# Side-chain substitutions in a nanobody against a bacterial inorganic diphosphatase

A binder at this site must satisfy the backbone hydrogen bonds of a strand while covering a neighbouring helix that mixes aliphatic, aromatic and charged side chains. The target is an inorganic diphosphatase from a Verrucomicrobiota bacterium, possibly a single domain of it, and the binder is a nanobody.

Target sequence: MESRLVGVIEAEQSEDGKTERNDRLIAVAAKSQTHAEIKSLSDVSPALLKEIEHFFISYNQERGKKFRPLGRYGPKRAERLVKKQTRKARRRK

Starting nanobody: QVQLQESGGGLVQAGGSLRLSCAASGSITSNTVLGWYRQAPGKQRELVAHSLVGYLFAYADSVKGRFTISRDNAKNTVYLQMNSLKPEDTAVYYCNARNLLSRSSGDDYWGQGTQVTVSS

The two are predicted to dock like this:
């Protein structure tokens, strides 16, 4: 069963004075059976999203990296990020 | 108190596919993040993908659109389907378990790793 994109946590990661984007694509299990189907990050509790961001920050800090969340965005923005990477990978038509 | 066993690594040509498995046992809860990391020679271990609270997944930017993580809760097993493999994906792939709410470095559990080699 495939997963479905519901958003992205856009972020920066810094190591040794170098900063680069390090976005996290967020998806849901297609088999998830709940009363409310999650279609966007806005359907996930803000408290859970905060804990997820803290998890990323803490994990990276322990490995000597700074992870700074920039914003939480929906599935359309996440899909555009995936399509952008697909075009770069092909390079030619 | 978590034990992790990876399998499914191997040698594959560029453009190919592999599916990794990680069987988890022990003290697994709904807050246990199971995830895949990788380490190439001479590089730091990096995140590939997480199975967060059992129904949410997160992916590193470098693998989006090519890799898919999935989880079978009945078996406490996570899978990593890797498609369109590139030589740059060559690494030892590690399974990790860590509580979502943990803020301490001593709370990680790691498997022994499985080698993935992508030839050009």
């Amino acid at each position: 069963m495939e997963s479905r994109l519901v958003g992205v946590i856009e972020a920066e990661q810094s190591e040794d004075g170098k900063t680069e984007r390090n976005d996290r694509l967020i998806a849901v299990a297609a088999k998830s059976q709940t009363h409310a189907e999650i279609k966007s990050l806005s359907d996930v509790s803000p408290a859970l999203l905060k804990e997820i961001e803290h998890f990323f920050i803490s994990y990276n800090q322990e490995r000597g990296k700074k992870f700074r969340p920039l914003g939480r965005y929906g599935p359309k923005r996440a899909e555009r990020l995936v399509k952008k990477q697909t075009r770069k990978a092909r390079r030619r038509k | 108190q978590v034990q992790l066993q990876e399998s499914g690594g191997g040698l594959v040509q560029a453009g190919g596919s592999l599916r990794l498995s990680c069987a988890a046992s022990g003290s697994i809860t709904s807050n246990t993040v199971l995830g895949w990391y990788r380490q190439a020679p001479g590089k730091q271990r990096e995140l590939v993908a997480h199975s967060l609270v059992g129904y949410l997944f997160a992916y590193a930017d470098s693998v989006k659109g090519r890799f898919t993580i999935s989880r079978d809760n009945a078996k406490n097993t996570v899978y990593l389907q890797m498609n369109s493999l590139k030589p740059e994906d060559t690494a030892v792939y590690y399974c990790n378990a860590r509580n979502l709410l943990s803020r301490s470095s001593g709370d990680d559990y790691w498997g022994q790793g499985t080698q993935v080699t992508v030839s050009s």

All structures and effects on binding described here are computed, not measured. Numbering is sequential along each chain rather than by an antibody scheme, and residues belong to the binder unless assigned to the target. Each variant is made from, and compared with, the reference, meaning the best design so far.

In the starting model, CDR2 pairs with the backbone of target Leu25, Ala27 and Ala29, while CDR3 lies against the target helix from Glu51 to Arg63.

## 1. His50Ile, Gly54Asn and Phe57Leu

Together, His50Ile, Gly54Asn and Phe57Leu are expected to enhance affinity, and this CDR2 variant becomes the reference. Ile50 meets target Phe55 and Phe56, as histidine does, and Asn54 only grazes target Ala29 and Ser32. Leu57 keeps the backbone bond to target Ala27 but gives up target Val28. Elsewhere, Val53 leaves target Leu48, and binder Tyr59 loses its hydrogen bond to target Ser3. These contacts do not explain the gain, and no single substitution can be credited.

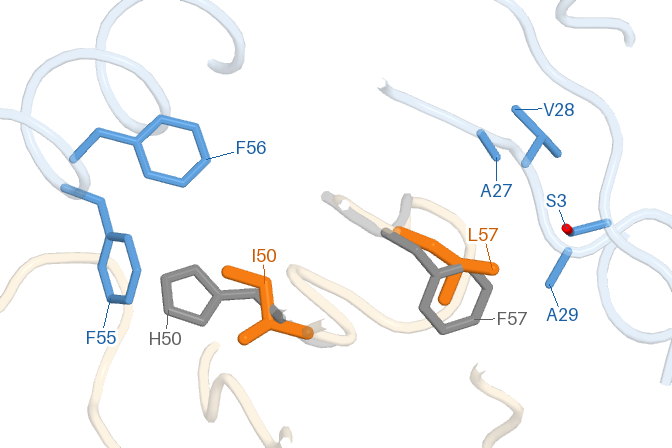
Phe57Leu and His50Ile near target Ala27, Ala29, Phe55 and Phe56, with old side chains gray, new ones orange and target residues blue. Here and below, any dashes link polar atoms that lie close in one sampled model; the description keeps to bonds found in a majority of the models.

## 2. Ala58Tyr

Ala58Tyr is expected to enhance affinity and is carried forward. The CDR2 alanine scarcely reaches the target, whereas tyrosine lies against target Arg24 and Phe56 and hydrogen-bonds to the arginine. A ring with a polar tip plausibly suits this underfilled, partly charged spot. Framework Arg45 and Leu47 also gain backbone hydrogen bonds to target Arg63 and Tyr59, respectively, although backbone pairing with target Leu25 is lost.

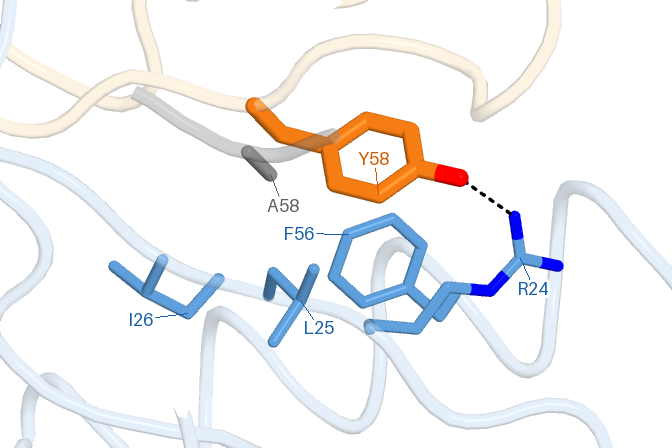
Ala58Tyr beside target Arg24, Leu25, Ile26 and Phe56.

## 3. Leu52Met

With Leu52Met, predicted affinity is essentially unchanged, so the reference stands. Leucine contacts target Ile52 and Phe55 from CDR2, while methionine retains only the isoleucine. That hydrophobic contact may be sufficient here.

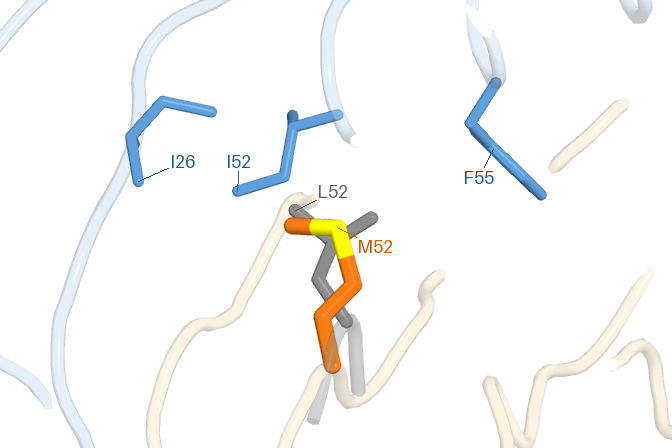
Leu52Met with target Ile26, Ile52 and Phe55.

## 4. Arg98Met

Arg98Met is expected to reduce affinity sharply. Both side chains rest on target Phe55, but neutral methionine cannot form the salt bridge to target Glu62. The charge pair therefore appears to be an important contribution from this CDR3 position.

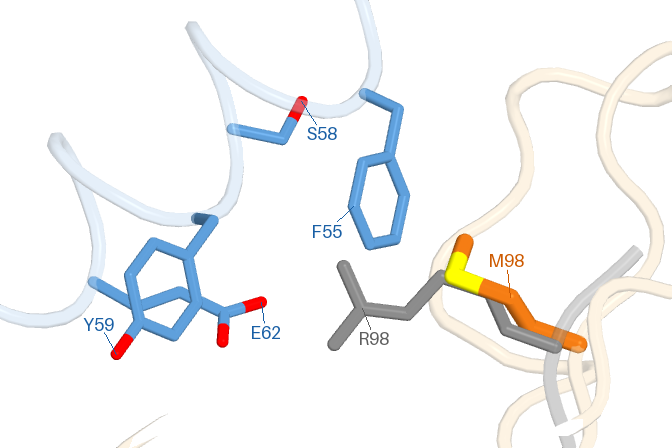
Arg98Met facing target Phe55, Ser58, Tyr59 and Glu62.

## 5. Tyr58Met

A large reduction in affinity is expected from Tyr58Met. Methionine still touches target Arg24 and Phe56 and adds target Ile26, but the hydrogen bond to the arginine disappears, as does the one between Leu47 and target Tyr59. New contacts here and elsewhere apparently cannot replace the ring and its hydroxyl.

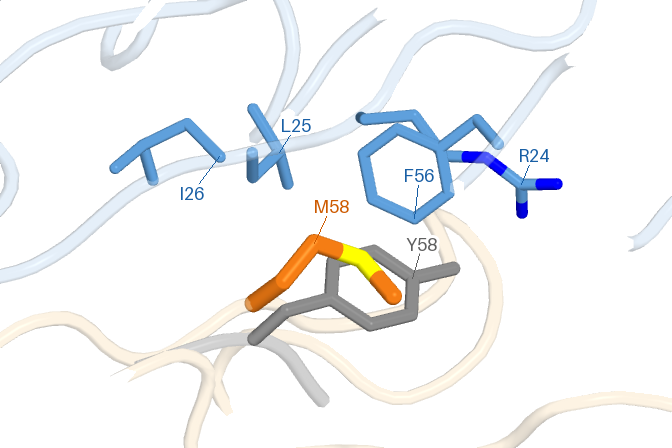
Tyr58Met among target Arg24, Leu25, Ile26 and Phe56.

## 6. Leu57Gln

Leu57Gln is expected to reduce affinity. The backbone bond to target Ala27 survives, but packing across target Ala27, Val28 and Ala29 shrinks to the last of these. A polar amide is probably a poorer cover for this nonpolar stretch of strand.

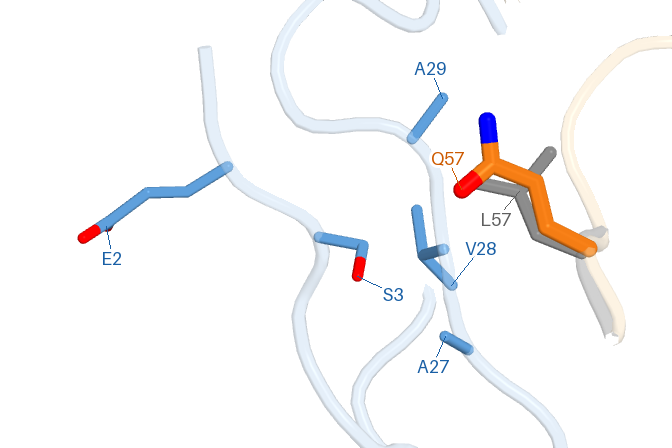
Leu57Gln alongside target Ala27, Val28 and Ala29.

## 7. Tyr55Arg

Tyr55Arg leaves expected affinity about the same and is not retained. The side chain exchanges contact with target His35 for target Lys31, while the backbone stays bonded to target Ala29. Tolerance of such different chemistry suggests that this CDR2 position contributes mainly through its backbone.

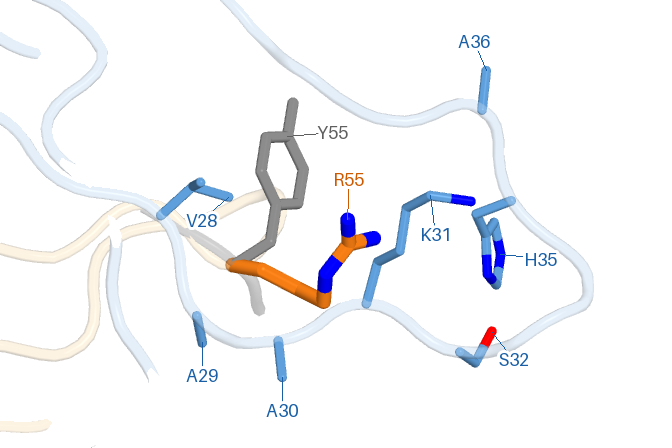
Tyr55Arg near target Ala29, Lys31 and His35.

## 8. Tyr55Val, Leu57Thr and Arg103Gly

Combining Tyr55Val, Leu57Thr and Arg103Gly is expected to reduce affinity greatly. Both CDR2 positions keep their backbone bonds, and Val55 reaches target Val28, but Thr57 lacks leucine's packing along the strand. In CDR3, glycine removes a salt bridge to target Glu51 along with hydrogen bonding and packing at target His54. Either set of losses could matter, and their shares cannot be separated.

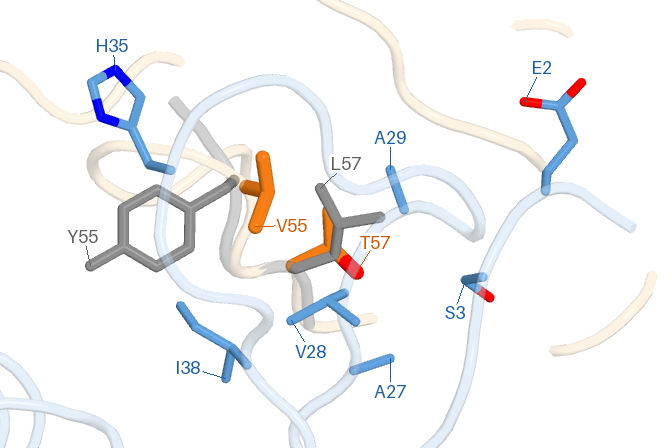
Tyr55Val and Leu57Thr with target Ala27, Val28, Ala29 and His35.

## 9. Ile50Tyr

For Ile50Tyr, affinity is expected to fall steeply. Tyrosine still contacts target Phe55, but the nanobody shifts: Leu52 parts from target Ile52 and Phe55, and Val53 from target Leu48. Asn54 gains a hydrogen bond to target His35. The larger ring may push CDR2 away from the hydrophobic face of the helix.

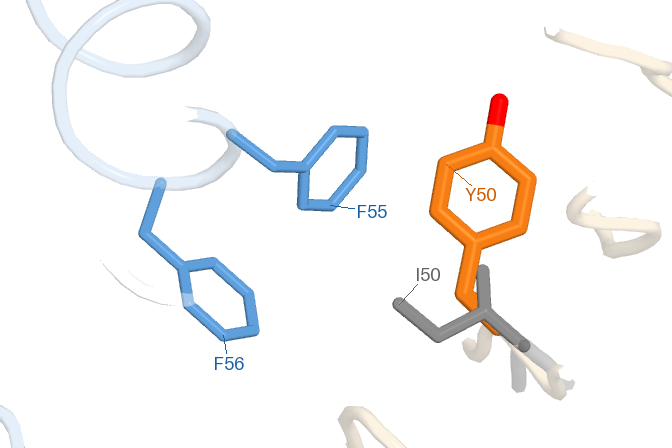
Ile50Tyr next to target Phe55 and Phe56.

## 10. Leu56Glu, Leu57Phe and Leu100Tyr

The variant carrying Leu56Glu, Leu57Phe and Leu100Tyr is expected to have much lower affinity. It cannot be placed reliably on the target, so its contacts are unknown. In the reference, Leu56 sits against target Ile26 and Val44, Leu57 covers the strand, and Leu100 meets target Glu51 and Ile52. Burying a carboxylate at position 56 could be costly, although the added rings may also contribute.

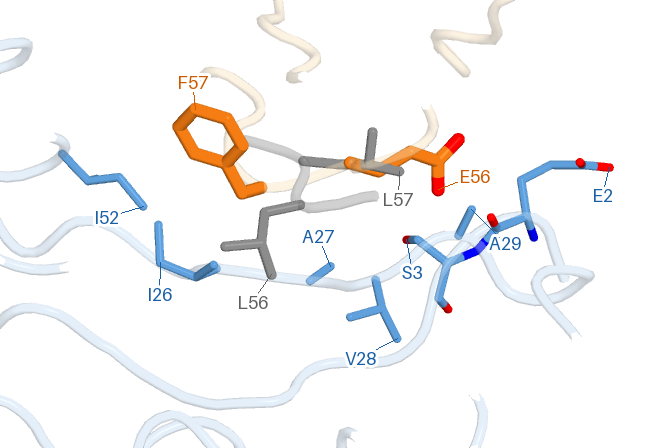
Leu56Glu and Leu57Phe laid onto the reference pose, near target Ile26, Ala27, Val28 and Ile52.

## 11. Tyr59Leu, Arg98Lys and Arg103Gln

Tyr59Leu, Arg98Lys and Arg103Gln are jointly expected to reduce affinity by a wide margin. Binder position 59 loses only a glancing contact with target Ser3, but Gln103 lets go of target Glu51 and His54. Lys98 remains on target Phe55 without bridging to target Glu62. Positive charge alone may therefore not reproduce arginine's reach and geometry, though this variant does not isolate that effect.

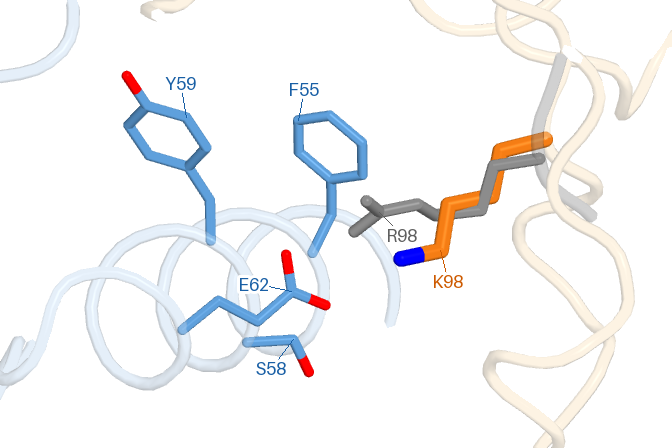
Arg98Lys opposite target Phe55, Ser58, Tyr59 and Glu62.

## 12. Val53Pro

Enhanced affinity is expected from Val53Pro, which joins the reference. Proline contacts target Leu48, as valine does. Around it, Asn54 now reaches that leucine, Tyr55 meets target Ser32, and Leu100 gains target Phe55 as Leu52 loses it. Because proline restricts the backbone, it may hold CDR2 in a better-fitting shape.

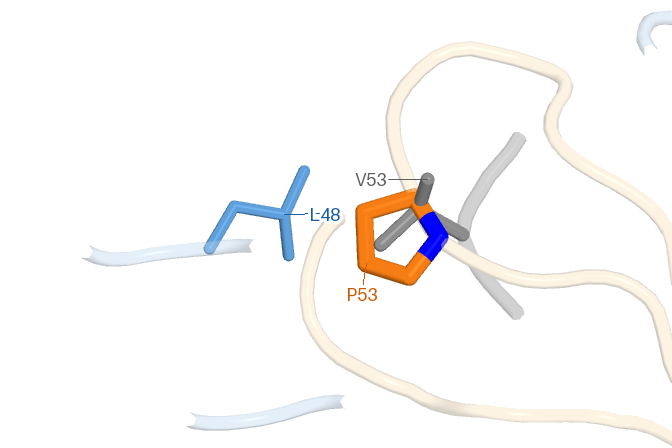
Val53Pro against target Leu48.

## 13. Leu100Ile

Leu100Ile is expected to have little effect on affinity, and leucine stays. Isoleucine keeps target Glu51 and Phe55 but loses target Ile52, while Leu47 and Tyr55 add packing elsewhere. Either aliphatic isomer seems adequate at this CDR3 position.

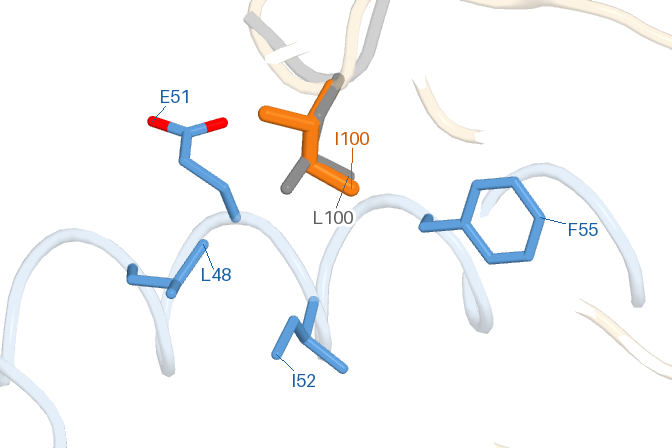
Leu100Ile with target Leu48, Glu51, Ile52 and Phe55.

## 14. Tyr58Glu

Tyr58Glu is expected to reduce affinity severely. Although glutamate could in principle pair with target Arg24, it only brushes that residue and target Leu25. The hydrogen bond and the packing against target Arg24 and Phe56 are lost, suggesting that opposite charge is no substitute for tyrosine's fit.

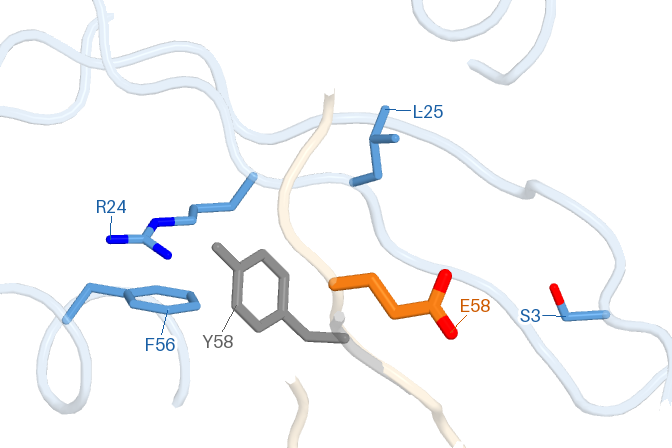
Tyr58Glu near target Arg24, Leu25 and Phe56.

## 15. Arg98Trp

Introducing Arg98Trp is expected to reduce affinity. Tryptophan preserves contact with target Phe55 but forfeits the salt bridge to target Glu62, and Leu100 withdraws from target Ile52 and Phe55. As with methionine, hydrophobic contact seems unable to replace the charge pair.

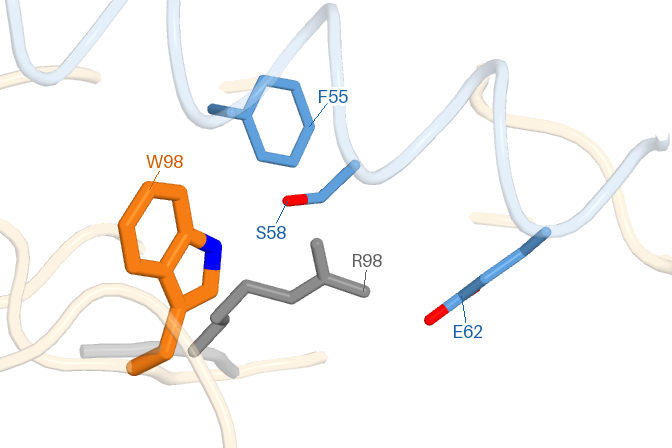
Arg98Trp beside target Phe55, Ser58 and Glu62.

## 16. Ile50Phe, Tyr55Trp and Leu101Phe

With Ile50Phe, Tyr55Trp and Leu101Phe, affinity is expected to decline. Phe50 stays on target Phe55, Trp55 keeps its backbone bond but leaves target Ser32, and Phe101 extends from target Glu51 to target Ala47 and Leu48. However, Arg98 loses its salt bridge, and Leu100 separates from target Ile52 and Phe55. The combined bulk may unsettle CDR3, but no one ring can be blamed.

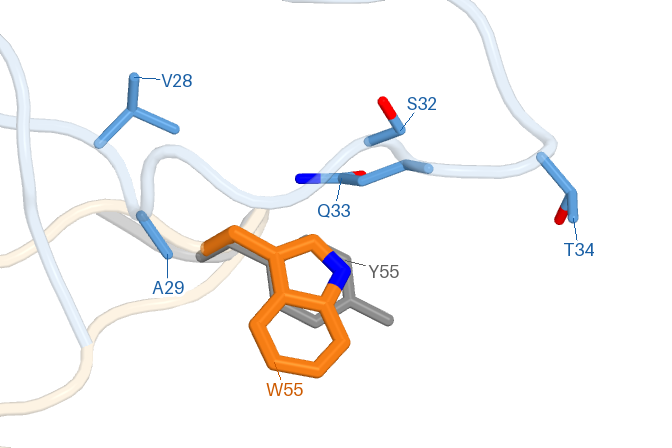
Tyr55Trp near target Val28, Ala29 and Ser32.

## 17. Ile50His, Pro53Gly and Tyr58Ala

Ile50His, Pro53Gly and Tyr58Ala together are expected to reduce affinity drastically. No dependable bound arrangement emerges, so contacts cannot be compared. The replaced side chains engage target Phe55, Leu48, Arg24 and Phe56 in the reference. Losing tyrosine's anchorage and proline's rigidity is a plausible cause, consistent with variants 2 and 12.

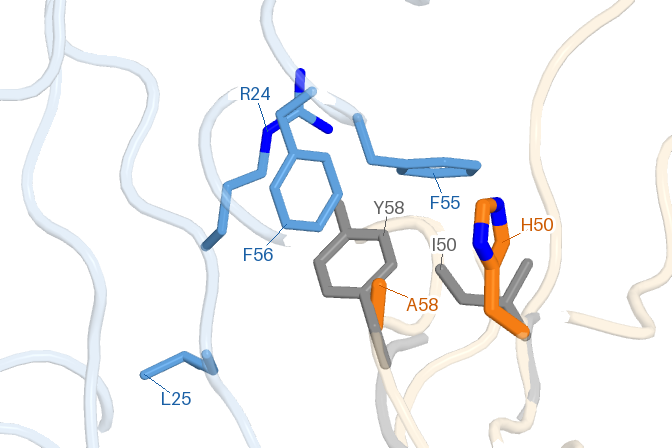
Tyr58Ala and Ile50His laid onto the reference pose, with target Arg24, Leu25, Phe55 and Phe56.

## The resulting design and the preferences of the site

Variant 12 is the best design overall, with far higher predicted affinity than the start and a confidently modelled interface. Its substitutions, His50Ile, Val53Pro, Gly54Asn, Phe57Leu and Ala58Tyr, all lie in CDR2.

Final nanobody: QVQLQESGGGLVQAGGSLRLSCAASGSITSNTVLGWYRQAPGKQRELVAISLPNYLLYYADSVKGRFTISRDNAKNTVYLQMNSLKPEDTAVYYCNARNLLSRSSGDDYWGQGTQVTVSS

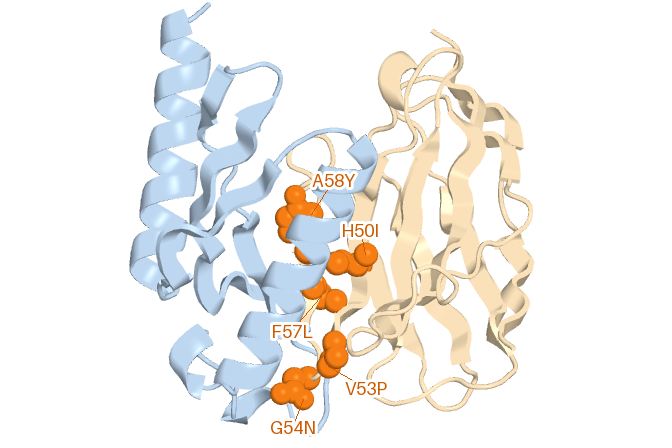
The final complex, with the target pale blue, the binder pale orange and side chains that differ from the start as orange spheres.

The predictions favor a CDR2 whose backbone pairs with target Ala27 and Ala29, with leucines at 56 and 57 covering the nonpolar strand. They favor tyrosine at 58 to span target Arg24 and Phe56, proline at 53 beside target Leu48, and a compact aliphatic residue at 50 against target Phe55. In CDR3, they favor arginine at 98, which combines packing on target Phe55 with a salt bridge to target Glu62. Arg103, beside target His54, appears worth keeping, although it is changed only in combinations.

Positions 52, 55 and 100 allow some variation. The changes to avoid, on these predictions, are a bulky ring at 50, a polar side chain at 57, possibly a charge at 56, and replacement of Tyr58 or Arg98.